# A helical minibinder against thioredoxin

The starting design was a 63-residue minibinder directed at a thioredoxin from Actinomycetota. All structures and binding effects described here were computed, not measured.

Target sequence: MDVKTEDFQRAVIERSHELPVVVDFWAAWCAPCRMLGPALEGEAAKREGLLELVKLDVDAEPEIAARYGIQSIPTVVAFRDGEPLTGFIGARPPRAVGEFFDEHVVEQARGVGPAAAVDSDATVMEVSL

Starting design: PEELYEFYKEKFNEFENKPEYEILREYLIEEYEDLLEEHGEDEDNEDVQKFKELLEEVEKKLQ

The two are predicted to dock like this:
């Protein structure tokens, strides 16, 4: 789903209180973004009901990109309870995306694992936007 | 796998610089490894061979 500035509050911020919302910051001129998009869509479809994936075109919606300090694309940010939870920069192949979703998005949003479990996966860092 | 191969082949023809080819390489390695596992490590499998060959072409662009 493509999100516009006018819908961001409802579709991402408010929605993220119910389940994690993963935002794909992309642009049409970005060839790696076009590789990542299908990988994100495929892995999110496998996890229907556990997270939502939305896409934000940084050329069409520069105000949101600026708000979160997006300086390079593709950038992926998962939101929970109205705040950035975690993310990554750069394109990742499908299996790596799925591992990120399971370990850092779904697991943390459920509150099942302790916060210390995040330290055991030092390969994925919270995005500084 | 035929649709995925055509997608990666299209990207190979579209890409122009080493950072782009590095990303494509990562995607191809993952798919090649998955296909090998799916086909019991049969390197003679047609799909495994097609992805291996494209991966080799990408690696030439990175040299």
């Amino acid at each position: 789903m493509d999100v516009k500035t006018e819908d961001f509050q409802r579709a991402v911020i408010e929605r993220s209180h119910e389940l994690p919302v993963v935002v794909d910051f992309w642009a049409a001129w970005c060839a790696p973004c076009r590789m990542l998009g299908p990988a994100l869509e495929g892995e999110a479809a496998k996890r229907e009901g556990l997270l939502e994936l939305v896409k934000l075109d940084v050329d069409a919606e520069p105000e949101i990109a600026a708000r979160y300090g997006i300086q390079s694309i593709p950038t992926v940010v998962a939101f929970r309870d109205g705040e950035p939870l975690t993310g990554f920069i750069g394109a990742r192949p499908p299996r790596a995306v799925g591992e990120f979703f399971d370990e850092h998005v779904v697991e943390q949003a459920r509150g099942v694992g302790p916060a210390a479990a995040v330290d055991s996966d030092a390969t994925v860092m919270e995005v500084s936007l | 796998p035929e649709e995925l191969y055509e997608f990666y082949k299209e990207k190979f023809n579209e890409f122009e610089n080493k950072p782009e080819y590095e990303i494509l390489r990562e995607y191809l390695i993952e798919e090649y490894e998955d296909l090998l596992e799916e086909h019991g490590e049969d390197e003679d499998n047609e799909d495994v061979q097609k992805f291996k060959e494209l991966l080799e072409e990408v690696e030439k662009k990175l040299q």

The binder laid two helices against the target. Its Phe7, Tyr8, Lys11, Phe15, Leu24 and Tyr27 surrounded target Met35, while Glu20 and Ile23 met target Ala31 and Pro32, respectively. Binder Tyr27 and Glu30 lay along target Pro93 and Pro94. Salt bridges joined binder Glu14 to target Arg34, and binder Glu33 and Asp34 to target Arg95.

Each step edited the binder and was compared with the parent sequence, the best design so far. Edits were discarded unless described as kept.

## Step 1

With p.Glu26Leu and p.Tyr27Gln, predicted binding was greatly reduced, and no reliable pose emerged. Binder Glu26 had only grazed the target, but Tyr27 had covered target Met35 and Ala91 through Pro94, hydrogen-bonding to the Arg92 backbone. Glutamine probably could not replace that broad ring, although either edit could have been responsible.

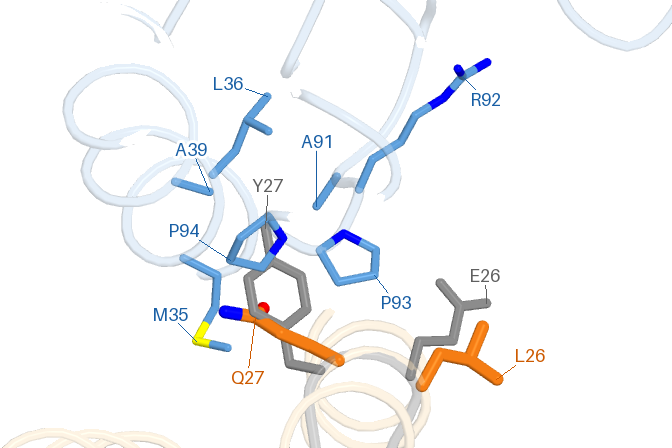
Edits p.Tyr27Gln and p.Glu26Leu overlaid on the parent pose near target Met35 and Pro93, with old side chains gray, new ones orange and target residues blue. Throughout, dashed lines are the polar contacts of just the one model drawn; the text goes by what most predictions agree on, which may be fewer bonds.

## Step 2

The variant carrying p.Phe15Val and p.Ile23Ala was predicted to bind far worse. In the binder, loop residue Phe15 had touched target Ala31 and Met35, and helix 2 residue Ile23 had touched target Pro32 and Ala91. Shrinking both presumably removed nonpolar surface, and placement became uncertain.

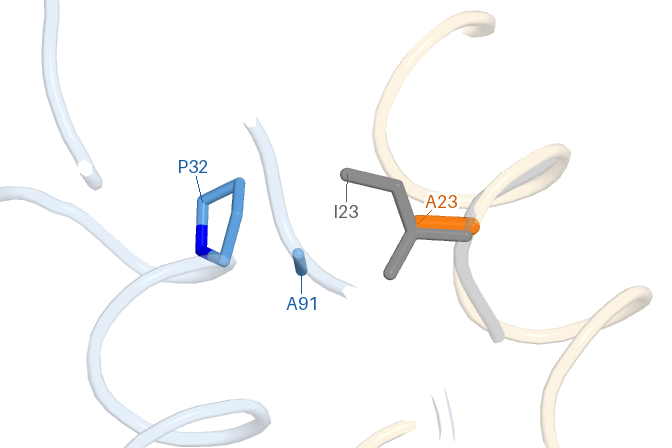
Edit p.Ile23Ala on the parent pose, beside target Pro32 and Ala91.

## Step 3

Combining p.Phe15Tyr and p.Glu30Tyr reduced predicted binding and left the pose unresolved. The first added a hydroxyl near nonpolar target Ala31 and Met35. The second put a bulky ring where binder Glu30 had hydrogen-bonded to the backbone of target Arg95. Either might have fitted poorly.

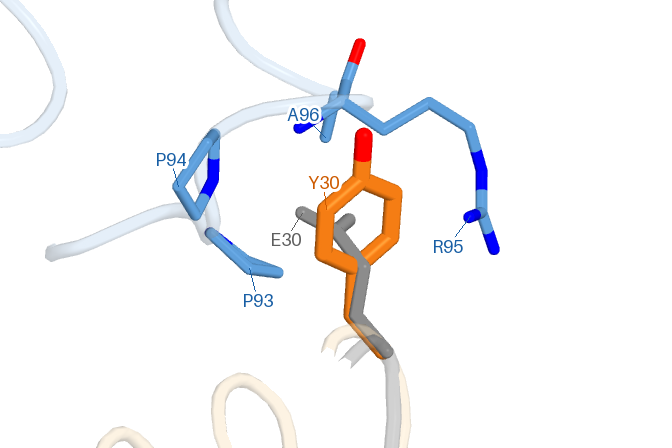
Edit p.Glu30Tyr overlaid on the parent pose, near target Pro93 through Ala96.

## Step 4

Edits p.Glu26Asp and p.Tyr27Leu sharply reduced predicted binding, with no dependable placement. Leucine kept binder position 27 hydrophobic but lacked the flat face that had spanned target Met35 and the prolines. The accompanying aspartate, which favors helices less than glutamate does, may also have mattered.

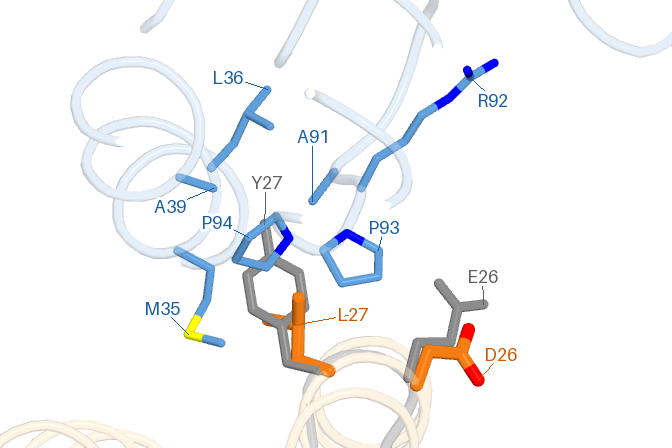
Edits p.Tyr27Leu and p.Glu26Asp on the parent pose, with target Met35 and Ala91 through Pro94.

## Step 5

On its own, p.Ile23Gly was predicted to bind far worse, and the complex was poorly defined. Glycine removed the side chain that had rested against target Pro32 and Ala91. Lost packing, a floppier helix 2, or both could explain this.

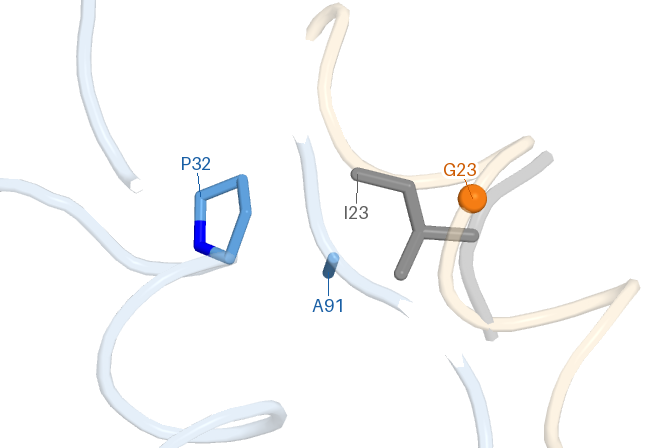
Edit p.Ile23Gly superimposed on the parent pose, beside target Pro32 and Ala91.

## Step 6

Predicted binding was greatly reduced by p.Glu14Asp with p.Tyr27Ala, and no convincing pose remained. Alanine removed the binder ring beside target Met35, while aspartate shortened the helix 1 partner of target Arg34. Both packing and charge pairing may have suffered.

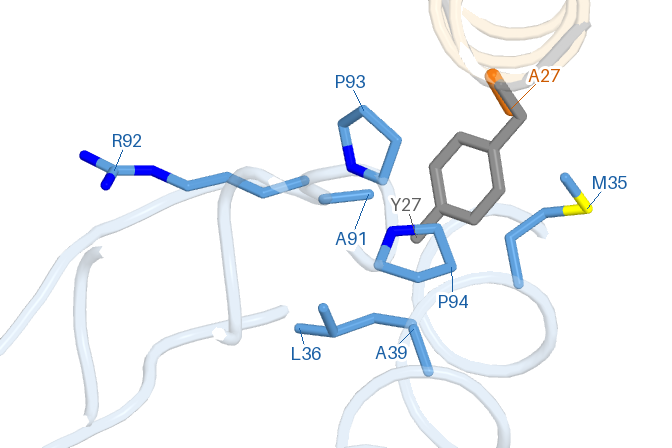
Edit p.Tyr27Ala on the parent pose, facing target Met35 and Ala91 through Pro94.

## Step 7

The pair p.Glu20Phe and p.Tyr27His was predicted to bind much worse and could not be placed reliably. Phenylalanine added bulk beside target Ala31. Histidine offered a smaller, more polar ring to target Met35 and the prolines, plausibly a poor match, but the effects were not separated.

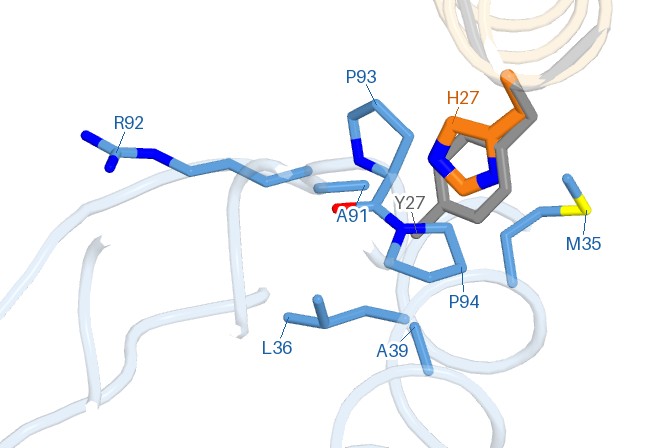
Edit p.Tyr27His overlaid on the parent pose, near target Met35, Pro93 and Pro94.

## Step 8

The single edit p.Glu26Val greatly reduced predicted binding and left the pose uncertain. Binder Glu26 had merely brushed target Ala91 and Pro93, so its contacts did not explain the result. This sensitivity also meant that steps 1 and 4 could not be blamed on position 27 alone.

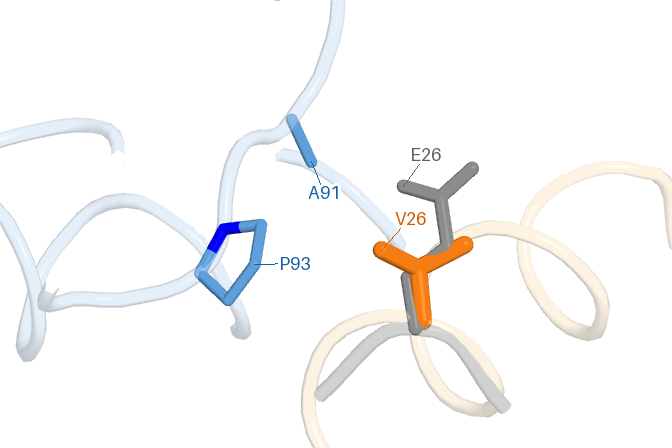
Edit p.Glu26Val on the parent pose, beside target Ala91 and Pro93.

## Step 9

With p.Glu14Asp and p.Leu24Phe, the binder was predicted to bind far worse, without a settled orientation. The shorter acid may have struggled to reach target Arg34, and the ring may have crowded target Met35, which binder Leu24 had contacted.

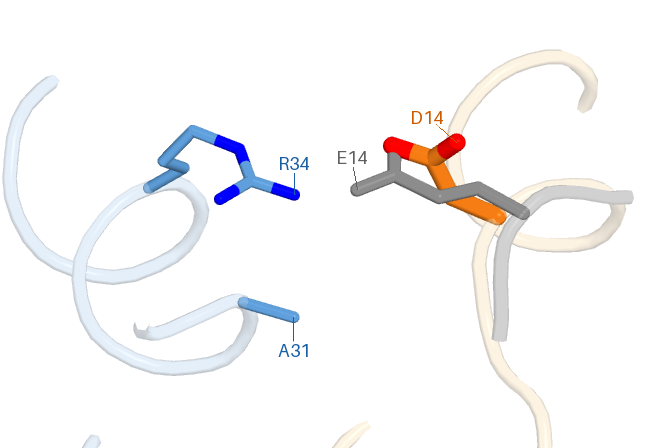
Edit p.Glu14Asp overlaid on the parent pose, near target Ala31 and Arg34.

## Step 10

Together, p.Glu30Leu and p.Asp34Ala strongly reduced predicted binding, yielding no trustworthy pose. Binder Glu30 had bonded to the backbone of target Arg95, and Asp34 had paired with its charge. Neither nonpolar replacement could offer such side-chain interactions, a likely cost.

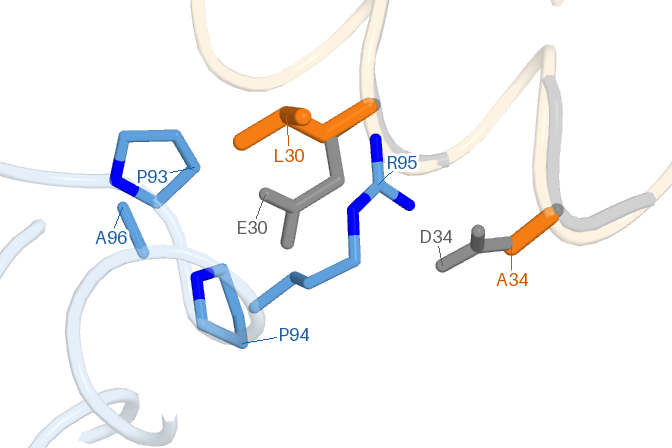
Edits p.Glu30Leu and p.Asp34Ala on the parent pose, near target Pro93 through Ala96.

## Step 11

The variant with p.Tyr27Phe and p.Glu31Gly was predicted to bind better, and both edits were kept. Binder Phe27 retained tyrosine's packing against target Met35 and Ala91 through Pro94 but lost the hydrogen bond to Arg92, suggesting that the ring mattered more than the hydroxyl. Position 31 had no consistent target contact before or after. Binder Glu30 gained a hydrogen bond to the backbone of target Ala96, and Asp34 now packed against target Arg95. Neither edit could be credited individually.

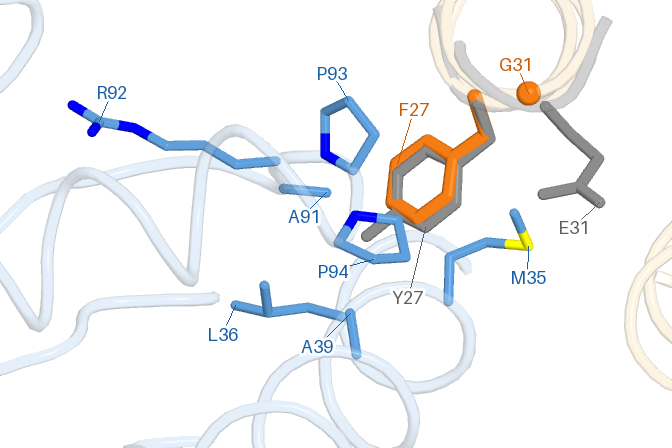
Edits p.Tyr27Phe and p.Glu31Gly, with target Met35 and Ala91 through Pro94.

## Step 12

Introduced alone, p.Glu30Tyr greatly reduced predicted binding and left placement in doubt. Binder Glu30 had hydrogen-bonded to the backbone of target Arg95 and Ala96. A carboxylate suits exposed backbone amides, and tyrosine probably could not take over that role.

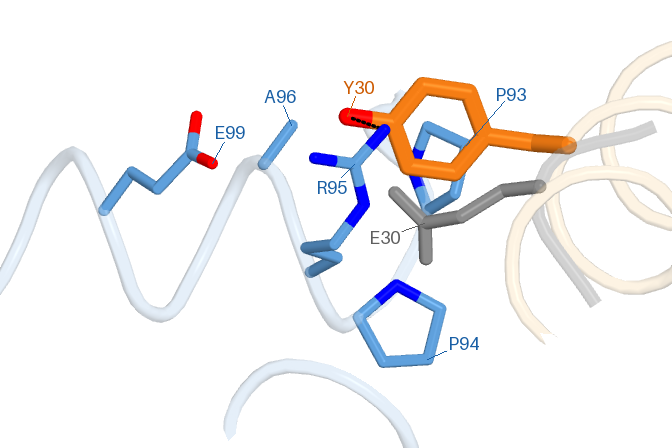
Edit p.Glu30Tyr near target Pro93 through Ala96 and Glu99.

## Step 13

Predicted binding was much reduced with p.Leu24Arg and p.Glu33Asp, and no clear pose was found. Arginine brought charge to a hydrophobic contact with target Met35, while aspartate shortened a salt-bridge partner of target Arg95. Either could have contributed.

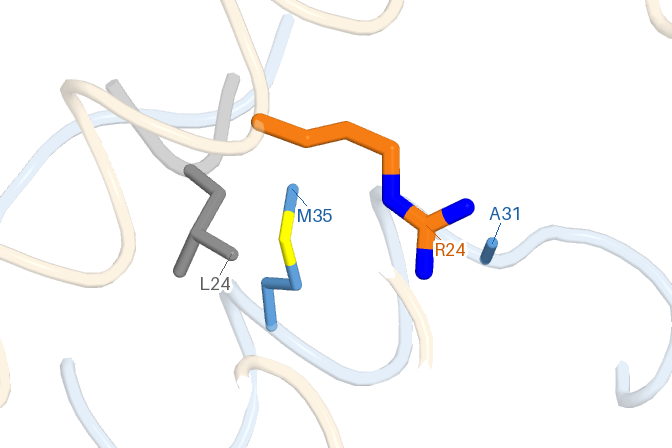
Edit p.Leu24Arg beside target Ala31 and Met35.

## Step 14

The combination of p.Leu24Ile and p.Glu30Val was predicted to bind far worse, with an unreliable pose. Isoleucine reshaped the side chain facing target Met35, and valine removed the carboxylate near target Arg95 and Ala96. Both are beta-branched and may also have strained helix 2.

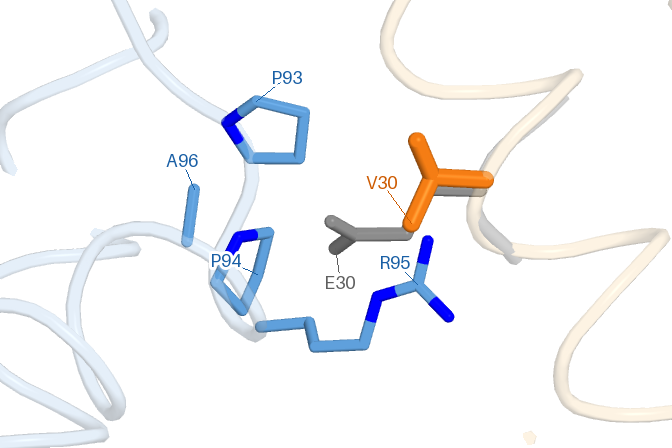
Edit p.Glu30Val beside target Pro93 through Ala96.

## Step 15

The helix 1 edits p.Phe7Leu and p.Lys11Tyr reduced predicted binding. Binder Tyr11 still touched target Met35 and replaced a like-charge encounter with target Arg34 by a hydrogen bond to its backbone. However, binder Leu7 reached target Pro38 but no longer Met35, and Asp34 lost its packing against target Arg95. Those losses may have outweighed the new bond.

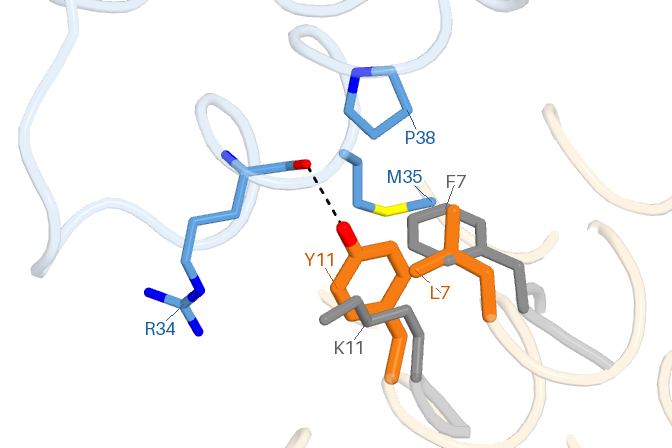
Edits p.Lys11Tyr and p.Phe7Leu with target Arg34, Met35 and Pro38.

## Step 16

With p.Glu20Leu and p.Glu30Asp, predicted binding was improved, and both edits were kept. Binder Leu20 extended the contact with target Ala31 to Pro32, a nonpolar surface suited to leucine. Binder Asp30 gave up target Pro94 and the Ala96 hydrogen bond but retained Pro93 and the bond to the Arg95 backbone. Binder Glu37 formed a salt bridge with target Arg95 as Asp34 lost its own. Each edit's share remained unknown.

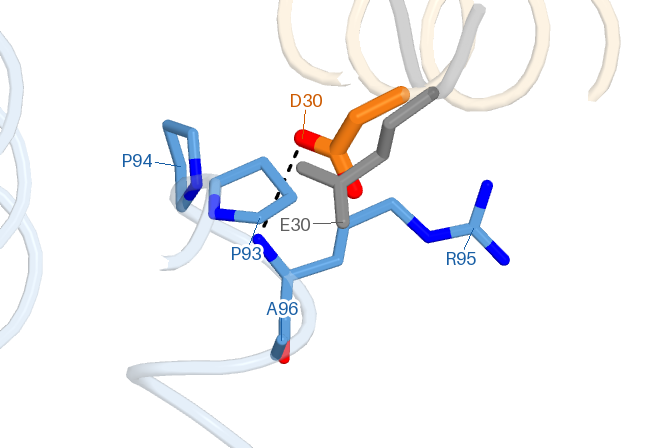
Edit p.Glu30Asp beside target Pro93 through Ala96.

## Step 17

Edits p.Phe7Thr and p.Phe27Met gave a variant predicted to bind far worse, lacking a credible pose. Both removed binder rings that had flanked target Met35. Small, polar threonine and flexible methionine probably covered that region less well.

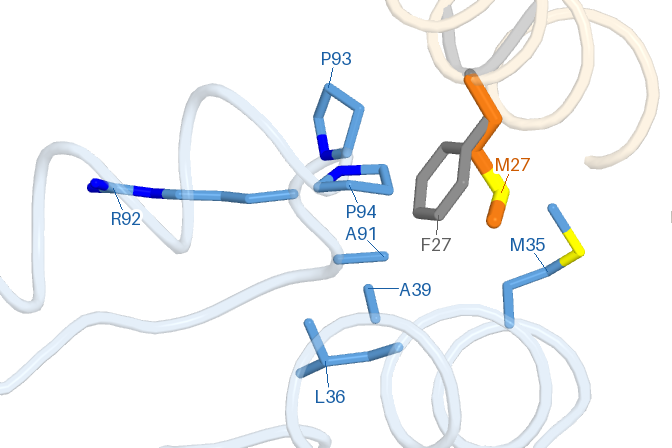
Edit p.Phe27Met on the parent pose, facing target Met35 and Ala91 through Pro94.

## Step 18

Predicted binding was improved by p.Asp34Thr alone, which was kept. Binder Asp34 had packed against target Arg95, whereas Thr34 only skimmed it, and binder Ile23 gained contact with target Thr123. The local contacts did not explain the gain, though the acid may have become redundant once its salt bridge was gone.

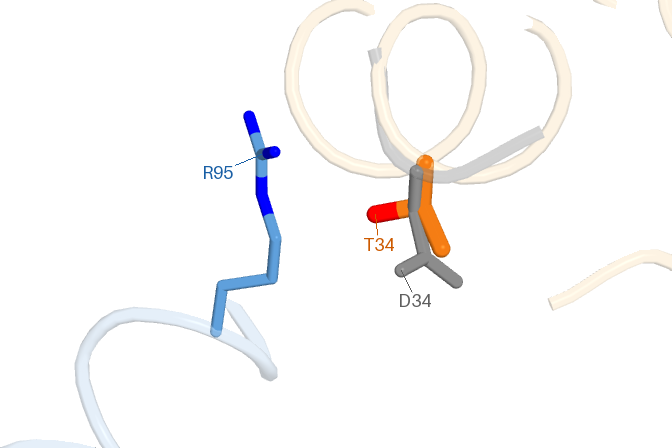
Edit p.Asp34Thr beside target Arg95.

## The final design and what the target favors

The best design came from step 18 and carried p.Glu20Leu, p.Tyr27Phe, p.Glu30Asp, p.Glu31Gly and p.Asp34Thr. It was predicted to bind far better than the start, with a confidently modelled interface.

Final design: PEELYEFYKEKFNEFENKPLYEILREFLIDGYETLLEEHGEDEDNEDVQKFKELLEEVEKKLQ

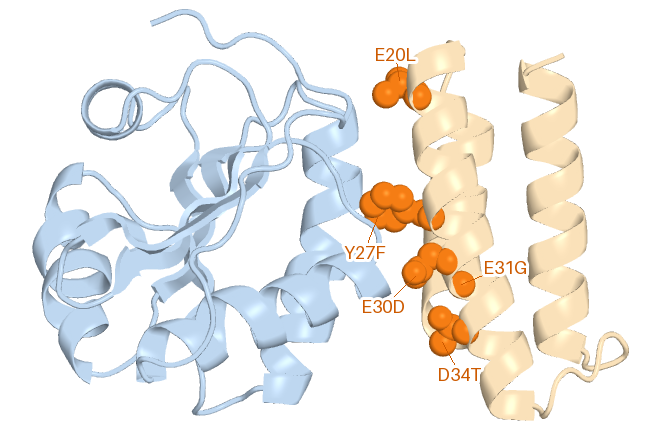
The final complex, with the target pale blue, the binder pale orange and side chains differing from the start as orange spheres.

The predictions favored hydrophobic cover around target Met35, supplied by binder Phe7, Tyr8, Phe15, Ile23 and Phe27. Position 27 did best with a six-membered aromatic ring reaching target Pro93 and Pro94, while binder Leu20 and Ile23 suited target Pro32. Around this patch, the favored designs held acids: binder Asp30 at the backbone of target Arg95, Glu33 and Glu37 at its side chain, and Glu14 at target Arg34. Binder position 34 did better with neutral threonine once Glu37 had taken up the salt bridge.

The clearest things to avoid, each tested alone, were glycine at binder position 23, valine at 26 and tyrosine at 30. Less certainly, because they came from paired edits, the predictions disfavored losing the rings at binder positions 7, 15 and 27, replacing Leu24, shortening Glu14 or Glu33, and making position 30 nonpolar.